Side-chain swaps in a minibinder for an IS200-like transposase

The target was the Transposase IS200 like protein from Verrucomicrobiota.

Target sequence: MHLPHLTPFSRHPLLFITCCTAGRKPLLASANAHALLESIWRKSAAIDGWYVGYYLLMPDHVHFFARPAHTAKLLSAWIKSWKSISSRRLMADGLTIAPVWQADYFDHFIRTSSSYREKCEYVKNNPVRKNLSLDSAGWPYQGTLHELKFENAG

Starting minibinder: EFDSLFDLLDDYIRRNGNDRQRRFLHRHSRDLRRFFRFAFRRNGGRRHFDEDDADFLRDQFGNEFGDEYGEDEFDEFVRLVMEALQ

The two are predicted to dock like this:
């Protein structure tokens, strides 16, 4: 599947989003959860109109950056959808019971490429700050699905 | 209840924080209210935050405001928050 690269002239703001598991359940820092969420998010552009960029999974929460296409679902509808799908699959694997996710999310607009780079770097070091990894590159539960770019000045 | 908890936090920081902490709260008041509500729900609605809550707050402040503030400033602010919520 060819996933389109966002154009340099996109006017849609980039969002930094955090979602937490219900009850701080340590469900996400695993190969299974990583593969599951990555596969769901890889399809988000085609199905929901949402392009996921860099993401990082902590044991009980996830950080990711995303940008909507013109035809994207509402942010809340998209997040509810992938939470629903991932919940069913995690419960089917016997790893947890409902609820899997805290219902709300925290989102923040990012308006410049420098802000995006700085926030990515800070997020990449979360596992190091929590003593879960010796360096950011060694944390396996992260990735980039689309390269998100900002509109050029000219 | 979250709204009274945030008012208590806001009042405590205004009385006991330094000028930089008060300016941070004032400048980012709307985002901080949203953020603390998110953290309160993660906590299961408890009034008292534990060490895991403190670590979550430190990381999230860095993720959200690390381009304007340093880690020592987040540590000091989180300590003040934990003090207020005892």
């Amino acid at each position: 599947m060819h996933l389109p690269h966002l154009t340099p002239f996109s006017r849609h703001p980039l969002l930094f989003i955090t979602c937490c598991t219900a009850g701080r359940k340590p469900l996400l820092a695993s190969a299974n959860a990583h593969a599951l969420l990555e596969s769901i998010w890889r399809k988000s552009a085609a199905i929901d109109g949402w392009y996921v960029g860099y993401y990082l999974l902590m044991p009980d929460h996830v950080h990711f950056f995303a940008r909507p296409a013109h035809t994207a679902k509402l942010l809340s509808a998209w997040i509810k959808s992938w939470k629903s799908i991932s919940s069913r699959r995690l419960m089917a694997d016997g790893l947890t019971i409902a609820p899997v996710w805290q219902a709300d999310y925290f989102d923040h607009f990012i308006r410049t490429s420098s802000s995006y780079r700085e926030k990515c770097e800070y997020v990449k070091n979360n596992p190091v700050r929590k003593n879960l990894s010796l360096d950011s590159a060694g944390w396996p539960y992260q990735g980039t699905l689309h390269e998100l770019k900002f509109e050029n000045a000219g | 209840e979250f709204d009274s908890l945030f008012d208590l936090l806001d009042d405590y920081i205004r009385r006991n924080g330094n000028d930089r902490q008060r300016r941070f709260l004032h400048r980012h008041s709307r985002d901080l209210r949203r953020f603390f509500r998110f953290a309160f729900r993660r906590n299961g609605g408890r009034r008292h935050f534990d060490e895991d809550d403190a670590d979550f707050l430190r990381d999230q402040f860095g993720n959200e405001f690390g381009d304007e503030y340093g880690e020592d400033e987040f540590d000091e602010f989180v300590r003040l928050v934990m003090e207020a919520l005892q």

Every structure and binding outcome described here was predicted by computation, not measured.

Swapping the binder's F to E at position 38 and F to L at position 56 lowered predicted binding sharply. F38, on the second helix, had rested against target T18, C20, D104, Y105 and F106, and F56, on the third, against target C20 and H61. The variant could not be placed reliably on the target. Burying a carboxylate beside D104 would plausibly be costly, though the swaps were not separated. The starting sequence remained the working design.

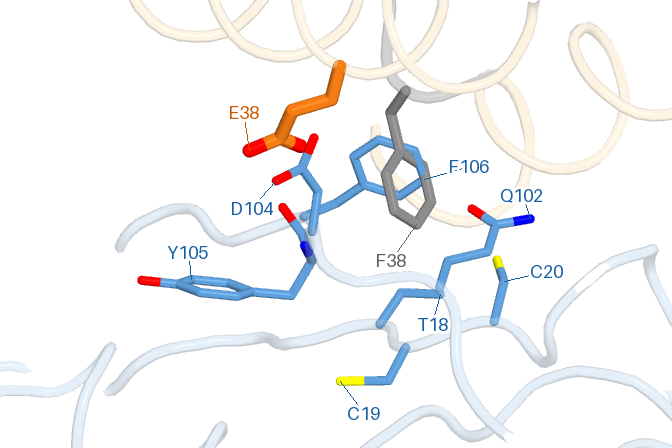
F to E at position 38 near target T18, C20, D104, Y105 and F106, with the old side chain gray, the new one orange and target residues blue. Only one of the repeated predictions is pictured each time, with dashes for its possible hydrogen bonds; the text goes by what most predictions agree on, which may be fewer bonds.

With F to L at position 38 and Q to H at position 60, predicted affinity fell steeply. The leucine still reached target D104 and Y105 but lost T18, C20 and F106. The binder shifted, and its H60 lay against target F16, T18 and F106, whereas the glutamine had hydrogen-bonded to target H63. Leucine may have been too small to replace the ring, but either swap could have contributed. Neither was kept.

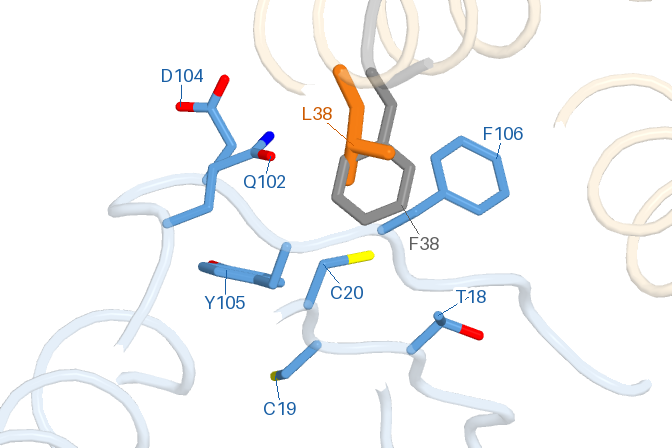
F to L at position 38, with target T18, C20, D104, Y105 and F106.

The next variant, R to H at position 41, gave a gain in predicted affinity. The arginine on the second helix had formed a salt bridge with target D104, and the histidine both hydrogen-bonded to that residue and packed against it. A compact ring may have held this partner at less cost than a long, flexible side chain. This became the working design.

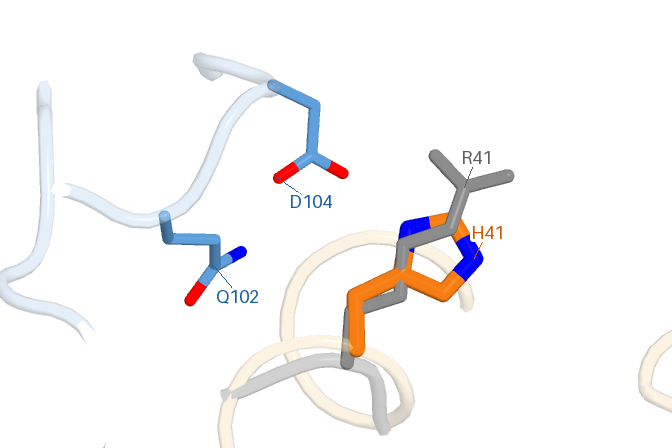
R to H at position 41, with target Q102 and D104.

Swapping F to I at position 56 and F to M at position 74 lowered predicted binding. In a shifted pose, the isoleucine touched target H61 and H63 but no longer C20, and the methionine, on the fourth helix, lost a marginal contact with target Y122. Isoleucine's branching suits helices less well, which may have mattered, as may the loss of the ring at 74. Both were dropped.

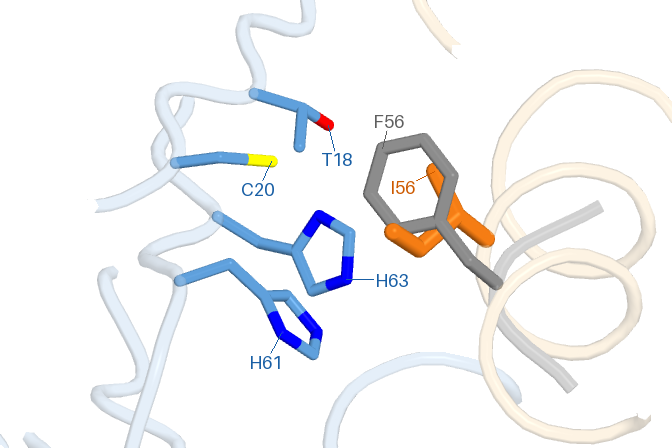
F to I at position 56 near target T18, C20, H61 and H63, with the old binder laid onto the new pose.

For N to F at position 63, predicted affinity stayed about level. The asparagine on the third helix had touched target F16 and V123 and hydrogen-bonded to target H63 and R129. The binder moved, and the phenylalanine lay against target S114, S115 and E118 instead. The new packing seemed only to offset what was lost, and N63 stayed.

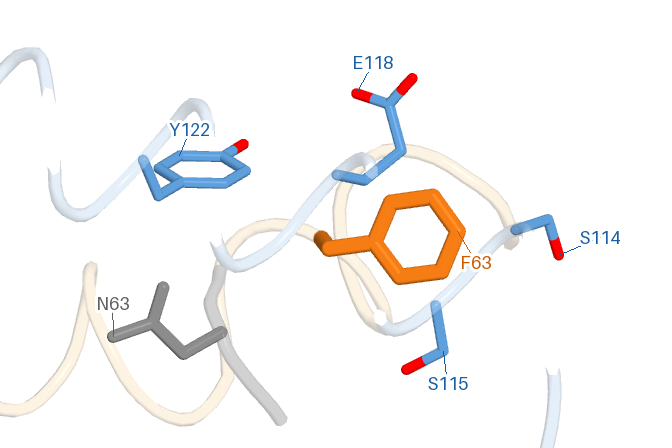
N to F at position 63 near target S114, S115, E118 and Y122, with the old binder laid onto the new pose.

Changing F to D at position 35 brought a loss in predicted affinity. The phenylalanine on the second helix had packed against target F106, which the aspartate only grazed. A short, charged side chain was probably a poor cover for that exposed aromatic ring, so F35 was retained.

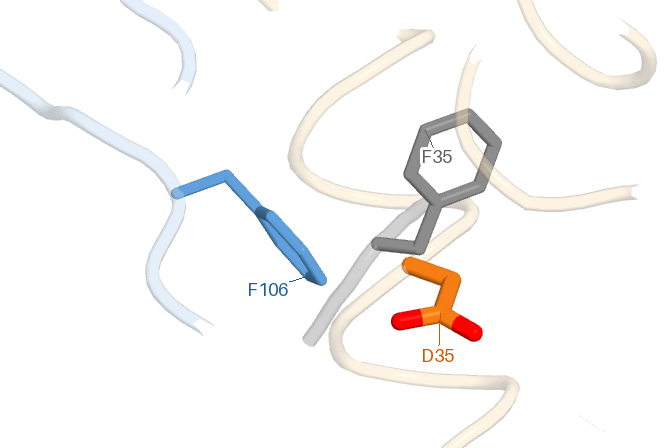
F to D at position 35, with target F106.

Together, R to L at position 34, D to G at position 53 and D to Y at position 55 lowered predicted binding greatly. No dependable pose emerged. Binder R34 had lain against target F106 and bound both the side chain and backbone of target D107, while binder D53 and D55 had paired with target R24 and K130, respectively. Removing these complementary charges together probably left the binder poorly anchored, and the variant was discarded.

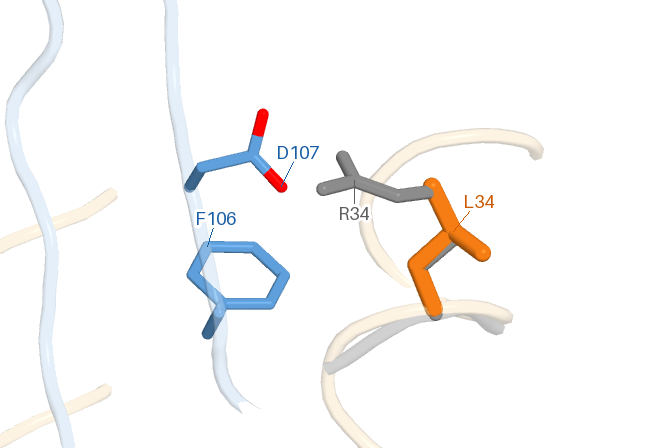
R to L at position 34 near target F106 and D107, with the variant laid onto the earlier design's pose.

With Q to H at position 60 and E to D at position 64, predicted affinity rose. As the binder shifted, its H60 gave up the glutamine's bond to target H63, settled against target F16, I17 and F106, and hydrogen-bonded to target T18, H108 and K119. The shorter acid at 64 left target F16, F106 and H108 for a salt bridge with K119 and a hydrogen bond to S115. The swaps seemed complementary, with a ring taking the aromatic surface and an acid meeting a lysine. Both entered the working design, which also cast more suspicion on L38 in the earlier variant carrying H60.

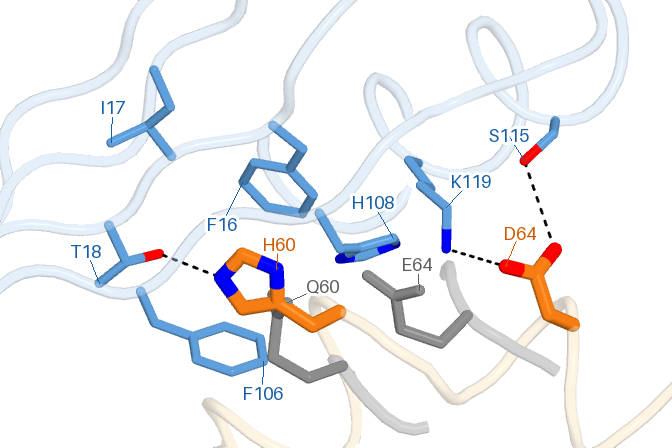
Q to H at position 60 and E to D at position 64 near target F16, T18, F106, H108, S115 and K119, with the old binder laid onto the new pose.

The variant with R to S at position 34 and F to I at position 35 showed a large loss in predicted affinity. Both new residues still touched target F106, but the serine made neither the salt bridge nor the backbone hydrogen bond to target D107. Losing that attachment was a likely cause, although isoleucine may also have been an inferior partner for F106. Neither swap was carried forward.

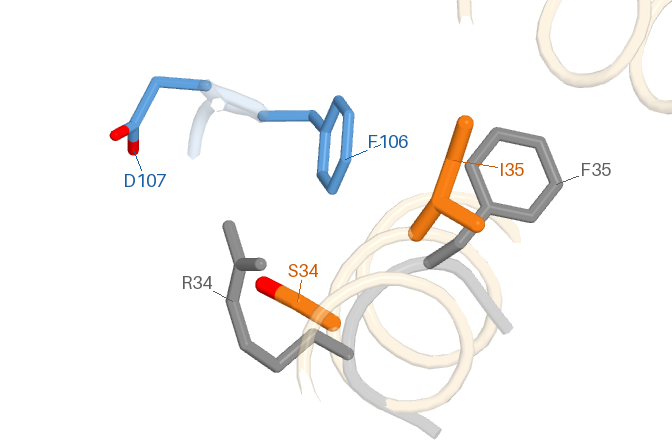
R to S at position 34 and F to I at position 35, with target F106 and D107.

Swapping N to S at position 63 kept predicted binding roughly steady. In the current pose, the asparagine packed only against target E118. The serine kept that contact, added target Y122 and hydrogen-bonded to target K119, while binder H60 lost a hydrogen bond to target H108. With large and small replacements making little difference, this position appeared tolerant, and it was left alone.

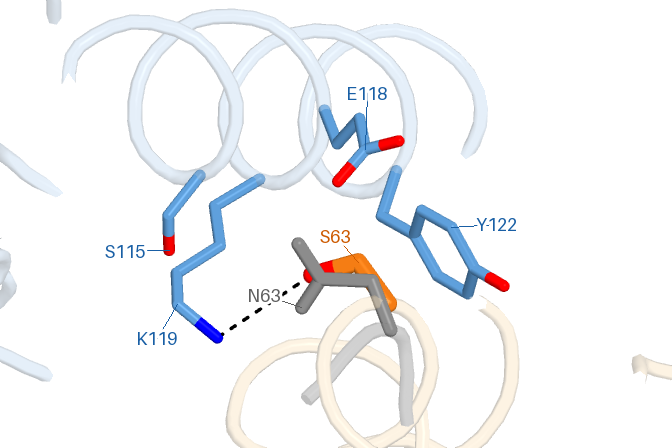
N to S at position 63, with target S115, E118, K119 and Y122.

For F to L at position 38 with D to E at position 50, predicted affinity fell a long way. The leucine reached target T18, C20, D104 and Y105 but again missed F106. In the binder's loop, the glutamate failed to keep the aspartate's salt bridge with target R24. Either loss could have mattered, though the repeated drop with leucine suggested that position 38 needed its ring. The working design stood.

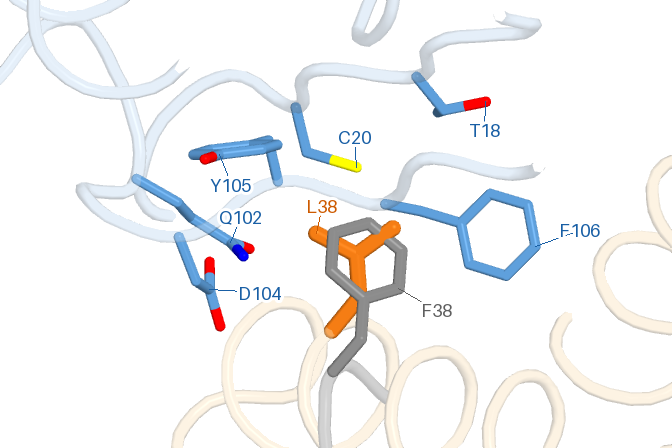
F to L at position 38, with target T18, C20, D104, Y105 and F106.

Combining D to R at position 3, F to L at position 56 and D to E at position 67 gave a gain in predicted affinity. Position 3 had no lasting target contact before or after, and the acid at 67 stayed near the like-charged target E118. The leucine touched only target H61, whereas the phenylalanine had also reached T18, C20 and H63. Binder F38, meanwhile, gained contacts with target Q102 and D104. A smaller residue at 56 may have let F38 settle, but isoleucine had brought no such benefit in its own variant, and no swap was isolated here. All three joined the working design.

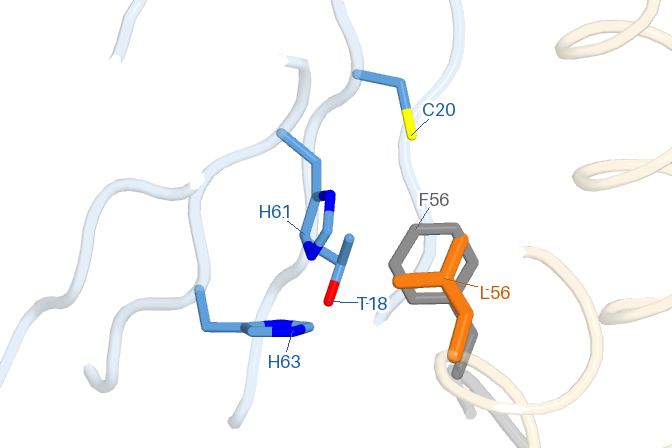
F to L at position 56, with target T18, C20, H61 and H63.

Swapping R to L at position 42 lowered predicted binding sharply. The leucine preserved packing against target C20 and R24 but lost the salt bridge to target D60 and the backbone hydrogen bond involving target Q102. Those polar links evidently outweighed any repulsion between the binder's arginine and target R24, so R42 was kept.

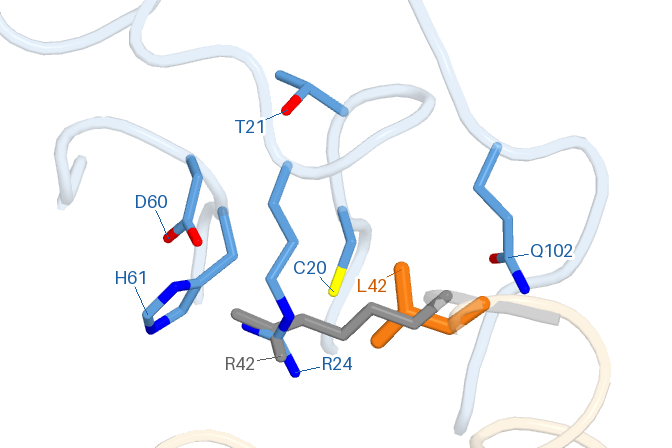
R to L at position 42, with target C20, R24, D60 and Q102.

With S to T at position 4, predicted affinity stayed about level. Neither residue made a lasting target contact from this spot near the binder's N terminus, so little change was unsurprising. The swap was not adopted.

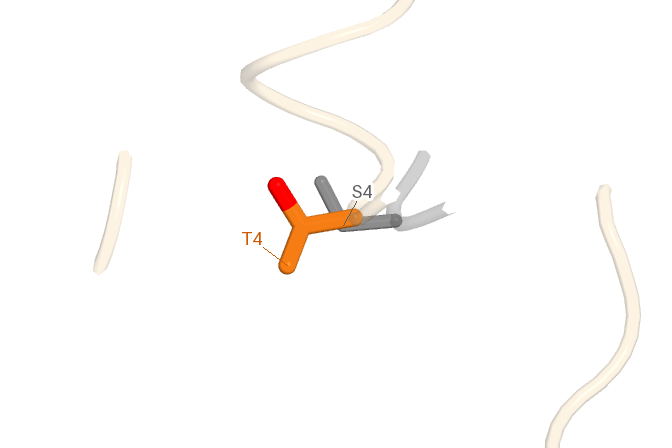
S to T at position 4, with no target residue close enough to be drawn.

The variant with D to E at position 7 and F to M at position 49 showed a loss in predicted affinity. Neither position, one in the first helix and one in a loop, touched the target consistently before or after. The contacts did not explain the result, and both swaps were dropped.

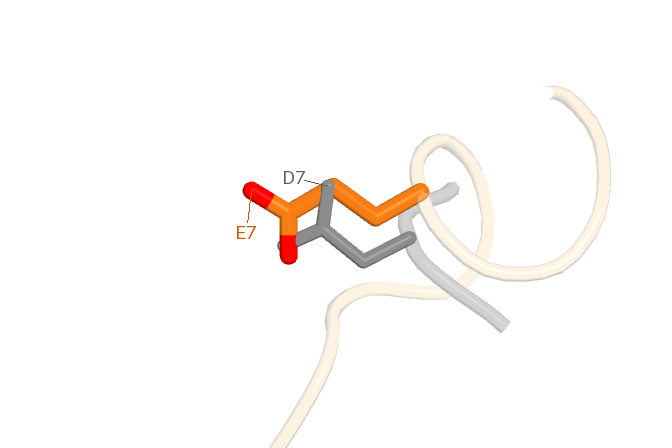
D to E at position 7, with no target residue close enough to be drawn.

Swapping F to M at position 49 and N to A at position 63 lowered predicted binding. The methionine again stayed clear of the target, and the alanine packed against target E118 and Y122, which the asparagine now only brushed. Binder H41 and R42 lost contacts with target Q102. Since M49 recurred and position 63 had been tolerant, F49 may have supported the binder's own fold, though that was only an inference. Nothing was carried forward.

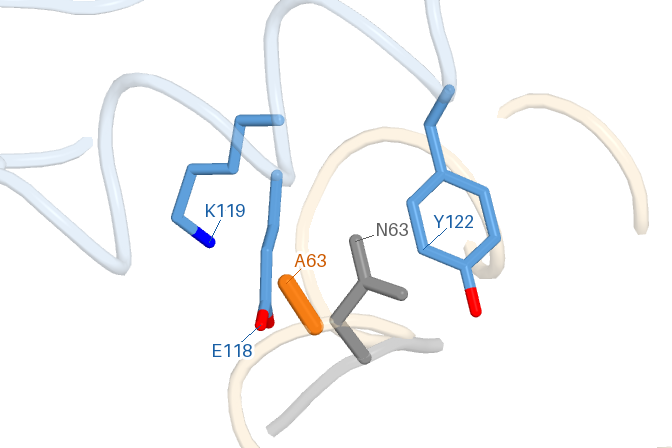
N to A at position 63, with target E118, K119 and Y122.

For E to M at position 1, N to S at position 18 and R to L at position 42, predicted affinity fell steeply. Binder positions 1 and 18 had no stable target contacts either way. L42 again lacked the bridge to target D60, and binder F38 lost touch with target T18 and Q102. The swap at 42 had caused a large drop alone and was probably sufficient here, so the variant was set aside.

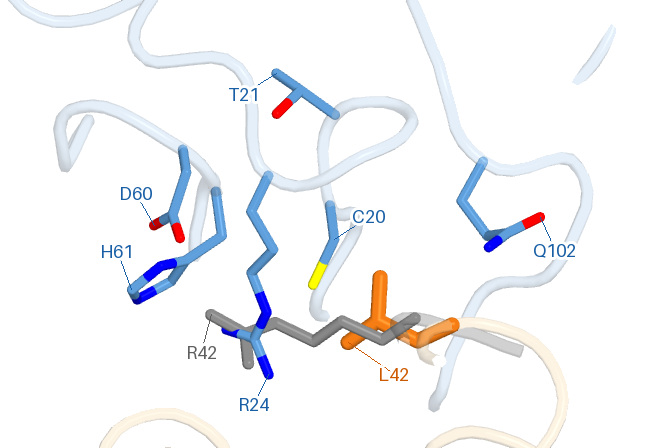
R to L at position 42, with target C20, R24, D60 and Q102.

Changing H to W at position 60 brought a large loss in predicted affinity. The tryptophan spread farther, adding target I17 and D107, but lost the hydrogen bonding to target H108, while binder D64 lost its salt bridge with target K119. The larger ring apparently disrupted polar pairings that extra packing could not replace. H60 stayed.

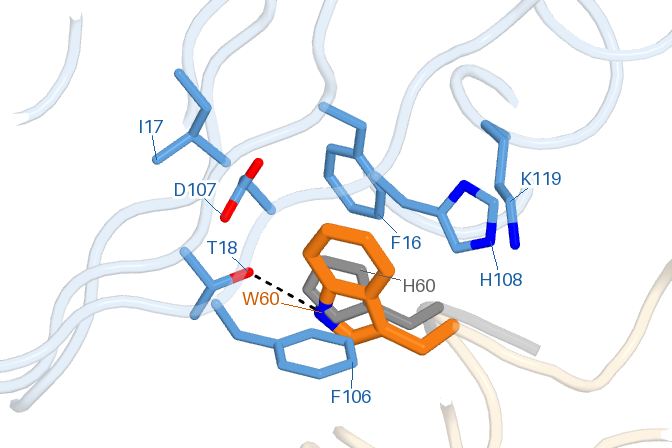
H to W at position 60, with target F16, I17, T18, F106, D107, H108 and K119.

Together, R to P at position 37, N to K at position 43 and D to G at position 64 lowered predicted binding greatly. The proline lost a faint contact with target D104 and may have distorted the second helix. The lysine replaced a hydrogen bond to target R24 with a like charge, and the glycine removed the salt bridge to target K119. Each was a plausible liability, and none was kept.

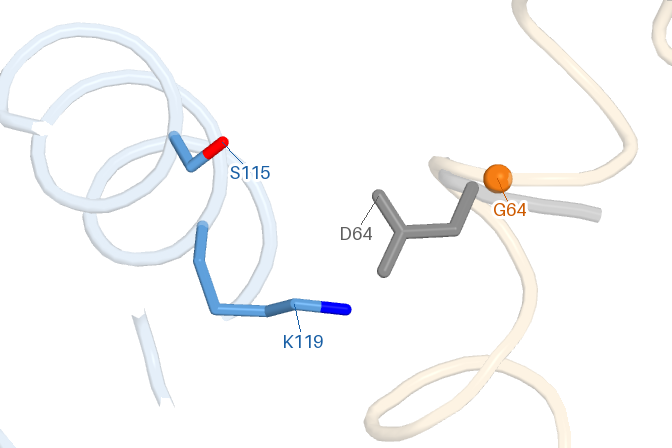
D to G at position 64, with target S115 and K119.

The best design overall therefore carried R3, H41, L56, H60, D64 and E67. It was predicted to bind far better than the start, with a confidently modelled interface.

Final minibinder: EFRSLFDLLDDYIRRNGNDRQRRFLHRHSRDLRRFFRFAFHRNGGRRHFDEDDADLLRDHFGNDFGEEYGEDEFDEFVRLVMEALQ

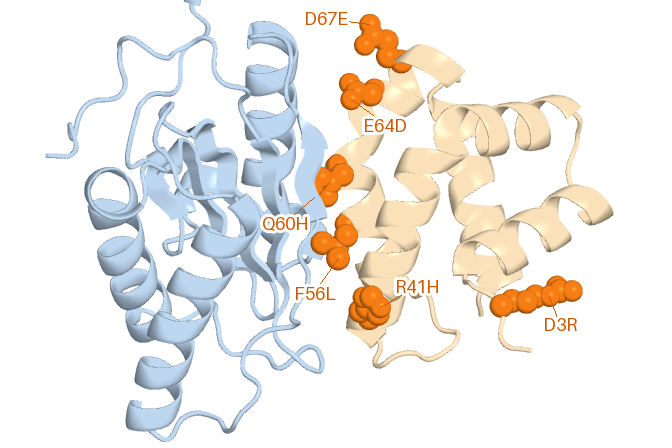
The whole final complex, with the target pale blue, the binder pale orange and side chains that differ from the start as orange spheres.

The predictions favored a binder that covered the target's strands with rings and surrounded them with matched polar partners. On the second helix, that meant phenylalanine at 35 against target F106, phenylalanine at 38 across target T18, C20, Y105 and F106, and histidine at 41 against target D104. Arginines at 34 and 42 reached target D107 and D60, with the evidence clearest for 42.

On the third helix, the predictions favored histidine at 60 near target T18 and H108, paired with aspartate at 64 facing target K119. Leucine served at 56, and position 63 was fairly permissive. Binder aspartates at 50, 52, 53, 55 and 59 met the basic target residues R24, R129 and K130, though none was tested alone. The predictions argued against acids at 35 or 38, leucine at 38 or 42, and tryptophan at 60. More tentatively, they disfavored replacing F49, adding a lysine beside target R24, or putting proline or glycine into the contacting helices.